# Redesigning a three-helix minibinder against a thioesterase domain protein

The target is a thioesterase domain-containing protein from Sphingomonadales.

Target sequence: MSDRTNTGQPSNKQPTKFDPKSVHKFLGKIGHGGFLDMGFEGHGDDWVELSLNWREDLVADAKNGVLASSVVISLMDNACSIAIWNKVQEFRPQVTMDLRVDYLRPSPKGAKIFGRGICYHVTRRIGFVRGVAHNGDIDSPLAHVSGTFIRLPGGF

Starting binder, 85 residues: SNDEEAARLIAEIQELLRQAVALYREVVGAGRITPEQQAEHDRLSEQINGKAERLRQLGLEAIAAAYLRLWNFIAFILRKIARNQ

Predicted structure:
Amino acid sequence: MSDRTNTGQPSNKQPTKFDPKSVHKFLGKIGHGGFLDMGFEGHGDDWVELSLNWREDLVADAKNGVLASSVVISLMDNACSIAIWNKVQEFRPQVTMDLRVDYLRPSPKGAKIFGRGICYHVTRRIGFVRGVAHNGDIDSPLAHVSGTFIRLPGGF
Amino acid sequence: SNDEEAARLIAEIQELLRQAVALYREVVGAGRITPEQQAEHDRLSEQINGKAERLRQLGLEAIAAAYLRLWNFIAFILRKIARNQ
Repeated sequence: MSDRTNTGQPSNKQPTKFDPKSVHKFLGKIGHGGFLDMGFEGHGDDWVELSLNWREDLVADAKNGVLASSVVISLMDNACSIAIWNKVQEFRPQVTMDLRVDYLRPSPKGAKIFGRGICYHVTRRIGFVRGVAHNGDIDSPLAHVSGTFIRLPGGF
Repeated sequence: SNDEEAARLIAEIQELLRQAVALYREVVGAGRITPEQQAEHDRLSEQINGKAERLRQLGLEAIAAAYLRLWNFIAFILRKIARNQ
């Protein structure tokens, strides 16, 4: 879960669940359905990699230029969803069921970030994914993700 | 009723997405987009987004998001091809 408590002080708030209104707002910021400013870096049999240029309007920590956690989540959510389509070679409408993010390092100011999504298992109704967010060196990641997508009927 | 409207919207979006995937395959295969294909993209965009918004208003936000995710990916690839030709 990407809730930030980066002040170094204990939070008095309960851990909050994903708020659709907040995510919808950030998706609009990163473009048309979350894709307009993303780059497609490549793919393999079970993975795809997307990128996102740094922009000041995506920053949560103005002092250090750290991108909002929701931006990293959006990058990885899209990369992982596409990884499922890439693996199965079939377009199915998909919805994220669960996506857990372990944040390891803040994104450096000004750095282009990359998200590699990996589909490691798929059933008729569920896609299973892992992923790595990084800023150019996948072996020194910014975040790890894991999760599942529900696959709706009506593949194309 | 709202249930009947939702079922109709779902069937219509599924047909529109079938057309979108067909367009995607044509354009990716050719490596370029024609003016006629651009017009088809624009029509699909208007119809899919409008119907998905109506699904959200009817309380079917997750389903609408799933349909838009597929359309947005298709549109993203088509735009990359159009910019590169």

The structures and the binding changes described here all come from computational models; none of them has been measured in a lab.

1. The first change to the starting design is A62R, on the binder's third helix. A62 is a small side chain that only grazes the target's V95, and arginine is much longer and positively charged. A62R leaves predicted binding to the target about unchanged, so the starting design remains the best design so far. In the model, the binder shifts and R62 lies against the target's I150. Elsewhere, the binder's V21 loses its contact with the target's F156, and the binder's F73 loses its contact with the target's F35. A likely reading is that the longer side chain's new contact is offset by the ones lost.

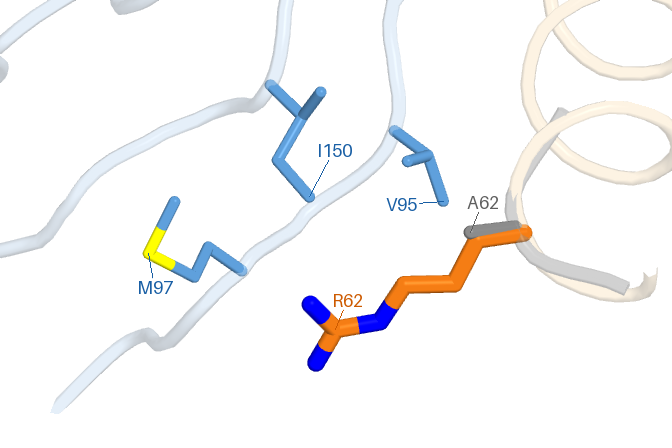
A62R in close-up, with the old side chain in gray, the new one in orange and the target's V95, M97 and I150 in blue. The close-ups each come from a single predicted structure, whose polar contacts are dashed; the text goes by what most predictions agree on, which may be fewer bonds.

2. The next variant, L70H/F76Y, makes two changes on the third helix. In the best design so far, L70 is a greasy side chain set among the target's W85, F91, P93 and F156, while F76 sits against the target's F35 and M38. Here is the call for L70H/F76Y: predicted binding is down, and neither change is kept. The binder settles in a different pose. H70 still reaches the target's F91, P93 and F156, and adds R92, but it no longer meets W85. Y76 now touches the target's F26 and K29 instead of F35 and M38. Both changes bring polarity to greasy positions, which may be the cost, though the pair can't show which one matters more.

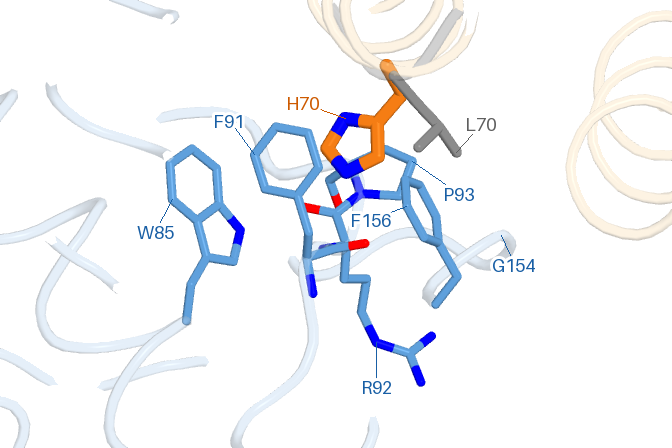
L70H in close-up, with the target's W85, F91, R92, P93, G154 and F156.

3. R69I replaces a charged residue on the third helix. The binder's R69 forms a salt bridge with the target's D77, lies against the target's S81 and W85, and hydrogen-bonds to the target's T96. Isoleucine keeps some bulk but has no charge and can't hydrogen-bond through its side chain. The R69I variant loses predicted affinity, and by a large margin, so R69 stays in place. The model finds no placement it trusts for this variant, which leaves no new contacts to interpret. Losing the partner for the target's acidic D77 is a plausible part of the problem.

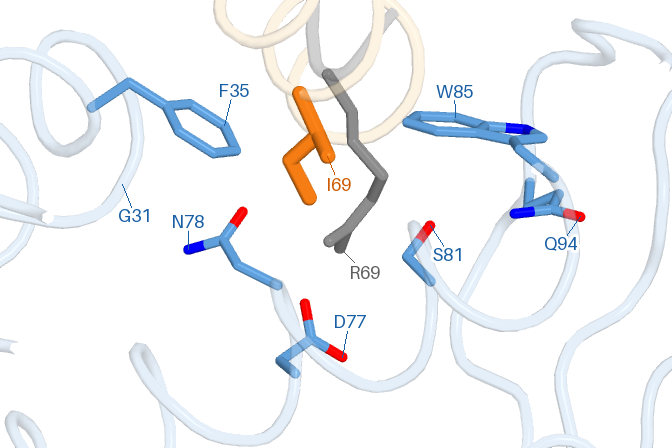
R69I in close-up, with the target's G31, F35, D77, N78, S81, W85 and Q94.

4. R69L tries leucine at the same position, again giving up the arginine's salt bridge to the target's D77 and its hydrogen bond to the target's T96. Here's the takeaway for R69L: predicted binding holds roughly steady, and the best design so far is still the starting one. The binder shifts, and L69 rests against the target's F35. Leucine and isoleucine are both greasy and uncharged, so the lost charge can't by itself account for the collapse predicted for R69I. The contacts don't explain why the two differ.

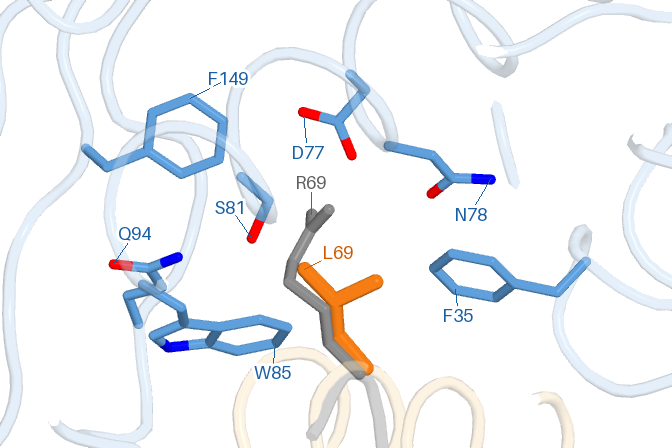
R69L in close-up, with the target's F35, D77, N78, S81, W85, Q94 and F149.

5. L70D/N72M returns to position 70 and adds a change two residues along the third helix. L70 sits among the target's W85, F91, P93 and F156, while N72 touches the target's G33. One change swaps a greasy residue for an acidic one; the other swaps a polar residue for a greasy one. Basically, L70D/N72M pushes predicted binding sharply downward, and neither change is carried forward. No reliable pose emerges, so the new contacts can't be read. A negative charge among greasy and aromatic target residues is a reasonable suspect, but N72M came along with it and its share is unknown.

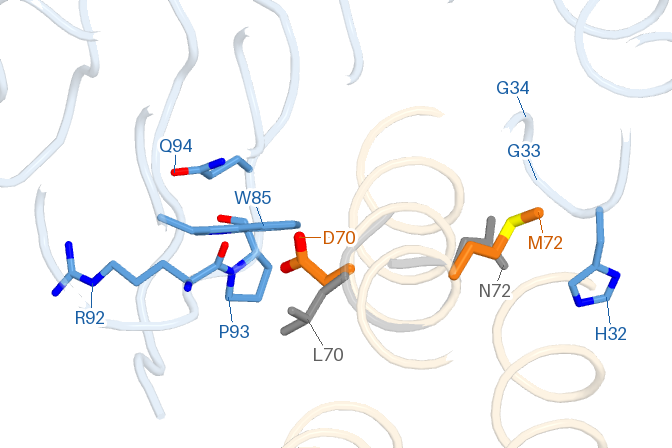
L70D/N72M laid onto the earlier design's pose, with the target's H32, G33, G34, W85, R92, P93 and Q94.

6. A66K/F73Y changes two more positions on the third helix. A66 is small and fits against the target's P93, Q94, V95 and L152. F73 is a large aromatic residue touching the target's F35, I82, W85 and F91. Lysine brings length and charge to the first position, and tyrosine adds a hydroxyl group to the second. Seemingly, the A66K/F73Y variant's predicted affinity for the target, compared with that of the best design so far, is much lower. Both changes are dropped. Again the model can't place the binder with confidence. Lysine's size and charge may suit A66's close-fitting spot badly, but the two changes were never separated.

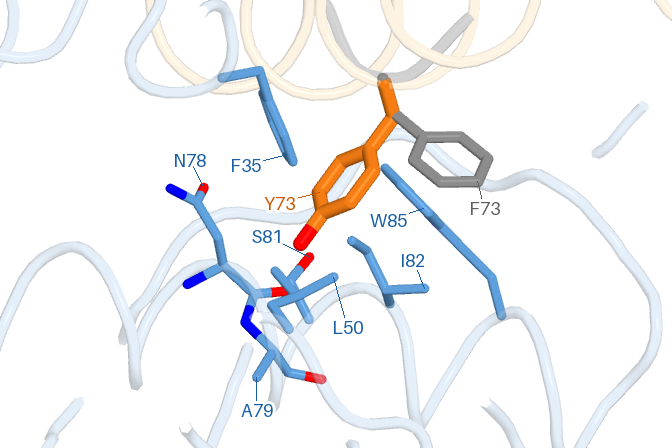
F73Y laid onto the earlier design's pose, with the target's F35, L50, N78, A79, S81, I82 and W85.

7. Y24N moves to the binder's first helix. Y24 places its aromatic ring against the target's F91, whereas asparagine is short, polar and has no ring. Y24N weakens predicted binding to the target severely, so tyrosine stays. The binder takes up a different pose, in which N24 has no lasting contact with the target. The simplest inference is that the small polar side chain can't replace the ring's contact with F91.

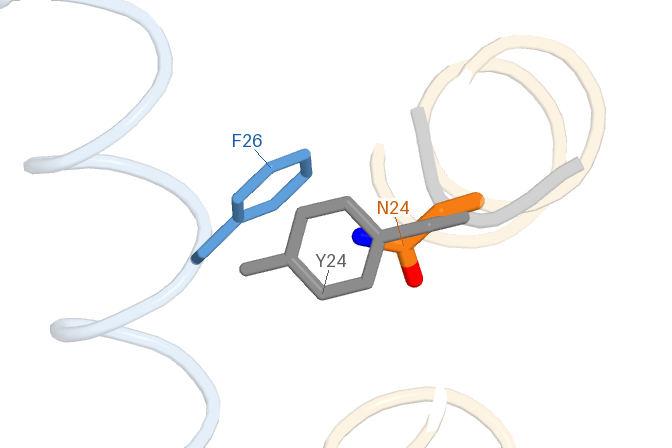
Y24N in close-up, with the target's F26.

8. Y24H/R25F changes the same tyrosine together with its neighbor. Y24 touches the target's F91, and the binder's R25 hydrogen-bonds to the backbone of the target's F156. Histidine retains a ring, though a smaller and more polar one, while phenylalanine gives up arginine's charge. Here is the call for Y24H/R25F: predicted binding is far down, and the best design so far keeps both original residues. The pose shifts, H24 moves to the target's F26, and F25 makes only slight contact with the target's S22. The binder's F76 and I77 pick up contacts with the target's G34 and I30, which evidently don't make up the difference. Losing the contacts at F91 and F156 may be what hurts, with the blame undivided between the two changes.

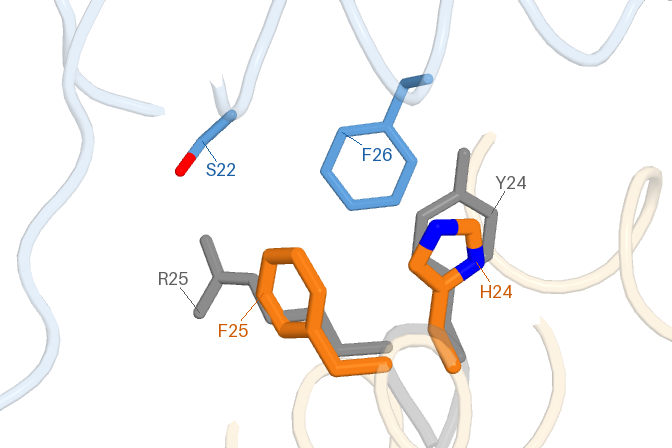
Y24H/R25F in close-up, with the target's S22 and F26.

9. A65S/F76M pairs two changes on the third helix. A65 has no lasting contact with the target, while F76 lies against the target's F35 and M38. Serine is a small polar substitute; methionine is greasy like phenylalanine, but flexible and without a ring. The A65S/F76M variant gains predicted affinity and becomes the best design so far, so both changes carry forward. M76 keeps F35 and M38 and adds the target's G39, F40 and L50. Nearby, the binder's F73 and I77 now touch the target's F40, and K80 hydrogen-bonds to F40's backbone, although A66 loses its contact with the target's L152. S65 still touches nothing steadily. Methionine's flexibility may help it fit this greasy patch, but the serine's contribution wasn't tested separately.

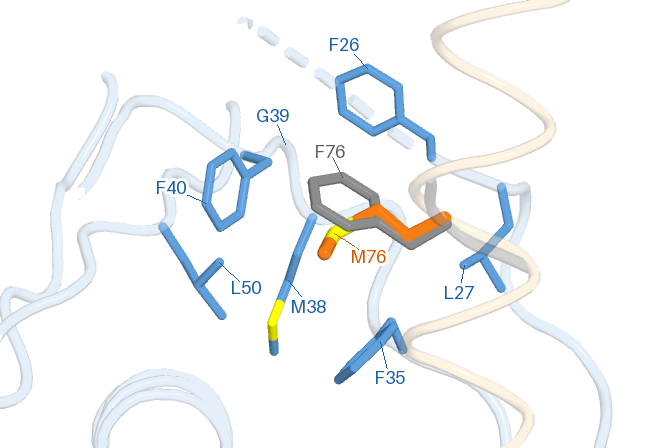
F76M in close-up, with the target's F26, L27, F35, M38, G39, F40 and L50.

10. V28T is made on the updated design. V28 is on the first helix and has no lasting contact with the target; threonine is similar in size but more polar. Here's the takeaway for V28T: predicted binding holds about steady, and valine is retained. The binder shifts, yet T28 has no lasting contact with the target either. A similarly sized swap away from the interface would be expected to matter little.

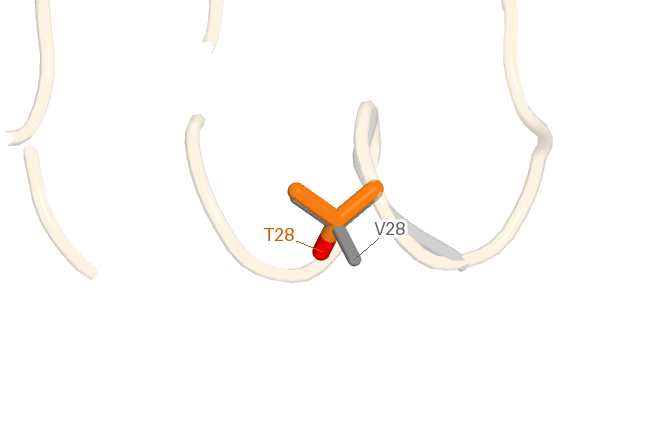
V28T in close-up, where no target residue is close enough to be drawn.

11. Y24Q tests position 24 on the first helix once more. The binder's Y24 still meets the target's F91. Glutamine is longer than asparagine, but it is also polar and has no ring. Basically, Y24Q pushes predicted binding downward, and the change isn't kept. Q24 finds no lasting contact with the target. The pose shifts, and the binder's R25 and N72 lose their contacts with the target's F156 and F35, while R69 gains a hydrogen bond to the target's S81. As with asparagine, the missing aromatic contact is the likeliest cost.

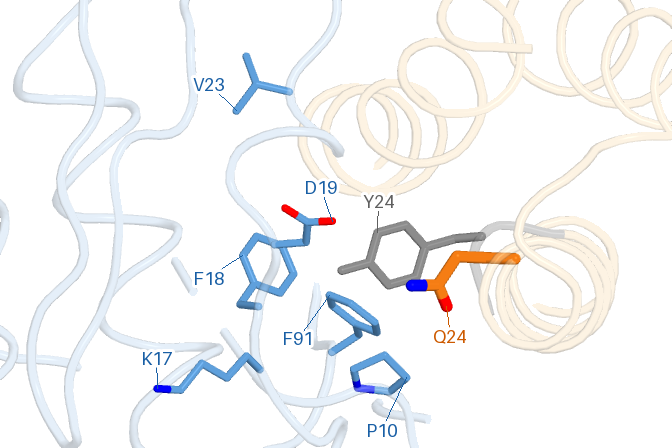
Y24Q in close-up, with the target's P10, K17, F18, D19, V23 and F91.

12. L70E tests an acidic residue at position 70 on its own. In the best design so far, the binder's L70 touches the target's W85, F91 and F156. Glutamate is longer than aspartate but has the same negative charge. Seemingly, the L70E variant's predicted affinity for the target, compared with that of the best design so far, is far lower, so leucine stays. The model offers no trustworthy pose for the variant. With no second change to share the blame, the likely inference is that this greasy, aromatic pocket tolerates negative charge poorly.

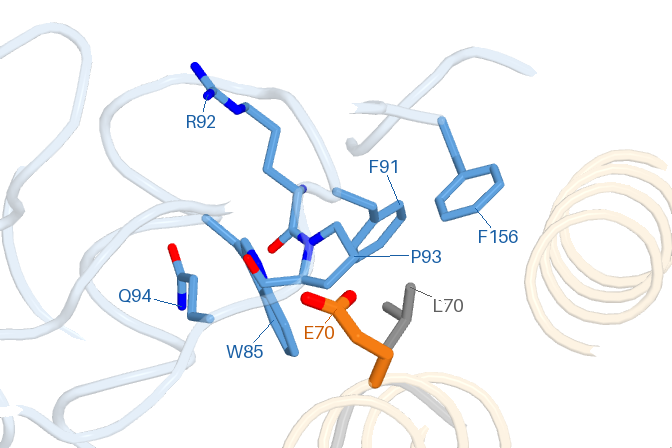
L70E laid onto the earlier design's pose, with the target's W85, F91, R92, P93, Q94 and F156.

13. E26H is on the first helix, where E26 has no lasting contact with the target. The change removes a negative charge and adds a ring. E26H leaves predicted binding to the target about the same, and the best design so far keeps its glutamate. The pose shifts, but H26 has no lasting contact with the target either. That fits a position that plays little direct part in the interface.

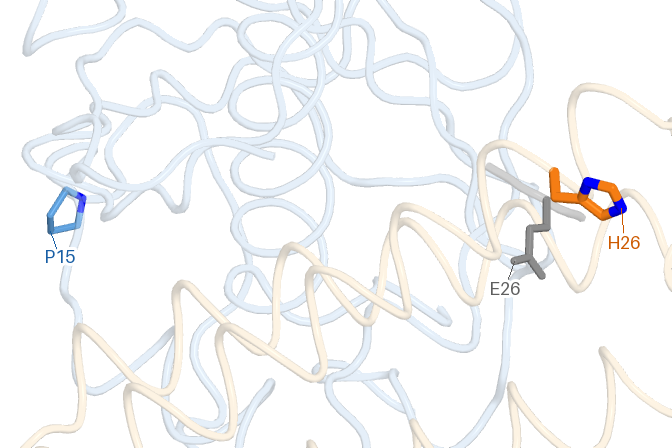
E26H in close-up, with the target's P15.

14. L70I swaps one greasy side chain for another of the same size but a different shape. The binder's L70 lies against the target's W85, F91 and F156. Here is the call for L70I: predicted binding is up. This is now the best design so far, with I70 added to S65 and M76. I70 keeps all three contacts and adds the target's P93. The shifted pose also brings the binder's Q14 to the target's F156 and A62 to the target's V95, while R25 and N72 lose their contacts with the target's F156 and F35. Isoleucine's shape may suit the pocket slightly better while keeping it greasy.

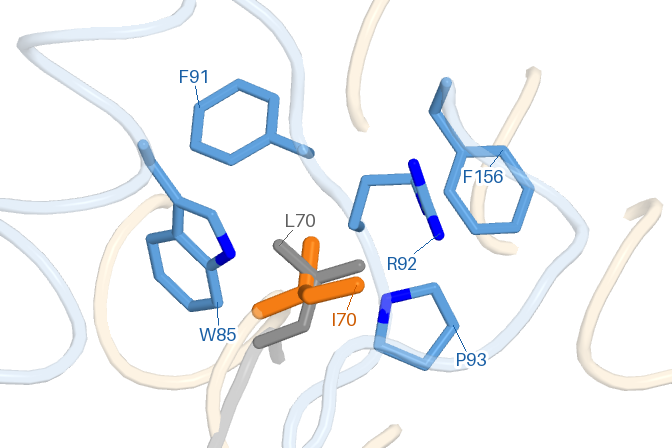
L70I in close-up, with the target's W85, F91, R92, P93 and F156.

15. L17H/R25Q changes two first-helix positions near the target's F156. L17 lies against that phenylalanine, and R25 now only grazes it. Histidine is more polar than leucine, and glutamine is uncharged. The L17H/R25Q variant loses predicted affinity, and the drop is large, so both original residues stay. H17 still touches F156, but Q25 has no lasting contact with the target. Further away, the binder's Q14 loses F156, M76 loses the target's L50, and R79 loses its salt bridge with the target's D37. A few new contacts form, including the binder's F73 with the target's F35. The more polar histidine may weaken the greasy contact at F156, but the pair leaves each change's share open.

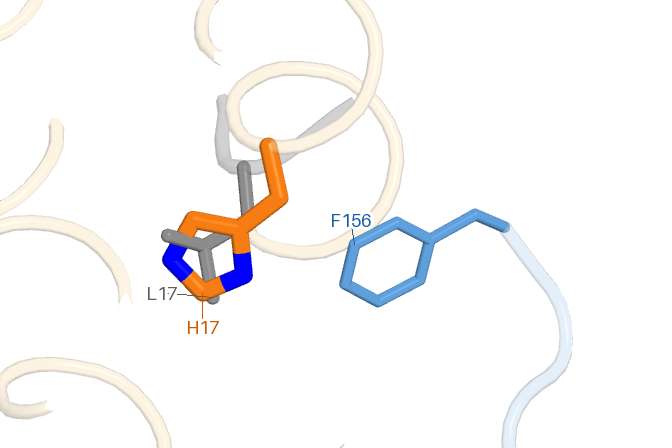
L17H in close-up, with the target's F156.

16. I77D places an acidic residue on the third helix, where the binder's I77 touches the target's F40. Here's the takeaway for I77D: predicted binding deteriorates sharply, and isoleucine is retained. The binder shifts, leaving its new D77 just brushing the target's S22 and K25. The binder's F73 loses the target's F40, V21 loses the target's F91, and R69 loses its hydrogen bond to the target's T96. A nearby lysine evidently isn't enough to rescue the change; swapping a greasy contact for a charge is the likely cost.

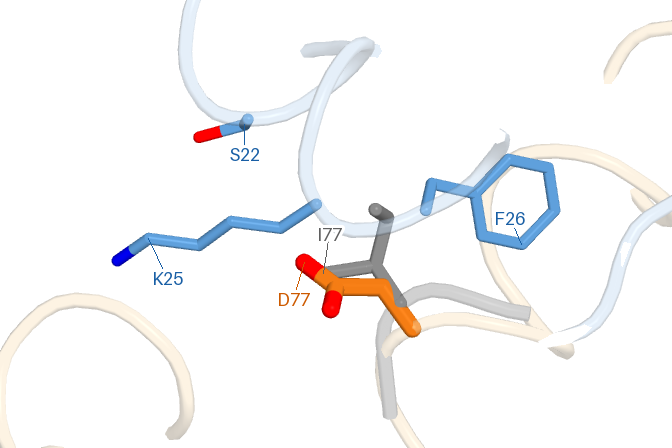
I77D in close-up, with the target's S22, K25 and F26.

The best design overall is therefore the one carrying A65S, F76M and L70I, with predicted binding far stronger than that of the starting design.

Final binder: SNDEEAARLIAEIQELLRQAVALYREVVGAGRITPEQQAEHDRLSEQINGKAERLRQLGLEAIASAYLRIWNFIAMILRKIARNQ

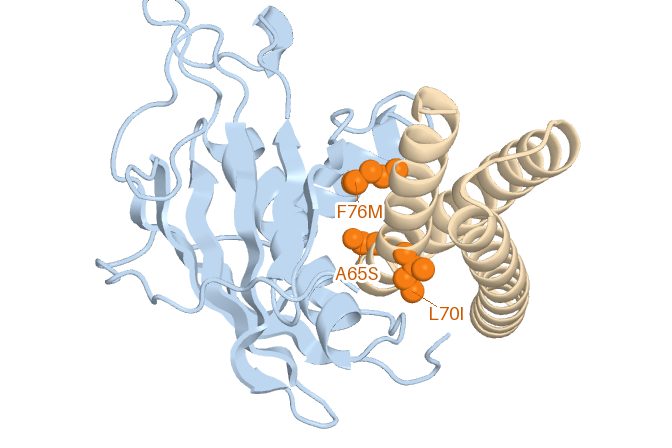
The whole final complex, with the target in pale blue, the binder in pale orange and the side chains that differ from the start as orange spheres.

What does this target want from a binder? The predictions favor a greasy face on the third helix, supported by the first. Position 70 is the clearest case: leucine works and isoleucine does better among the target's W85, F91, P93 and F156, while glutamate alone is heavily penalized. Aspartate and histidine also fared badly there, though each came with a second change. Position 77 likewise favors a greasy residue over aspartate. At position 76, methionine looks promising against the target's M38, G39, F40 and L50, with the caveat that it arrived alongside A65S.

On the first helix, the predictions favor tyrosine at position 24, against the target's F91; asparagine and glutamine both fall short, and histidine failed in a pair. Leucine at position 17 is a sensible choice near the target's F156, but its replacement was never tested alone. The same caution applies to keeping A66 small and F73 a plain phenylalanine.

Charge has its place at the edges of this greasy surface. In the final model, the binder's R69 pairs with the target's D77, and R79 with the target's D37. Arginine at 69 is a reasonable default, but not a proven requirement, since leucine held level there while isoleucine did not. The main thing to avoid is an acidic side chain at positions 70 or 77, where the binder meets the target's greasy residues.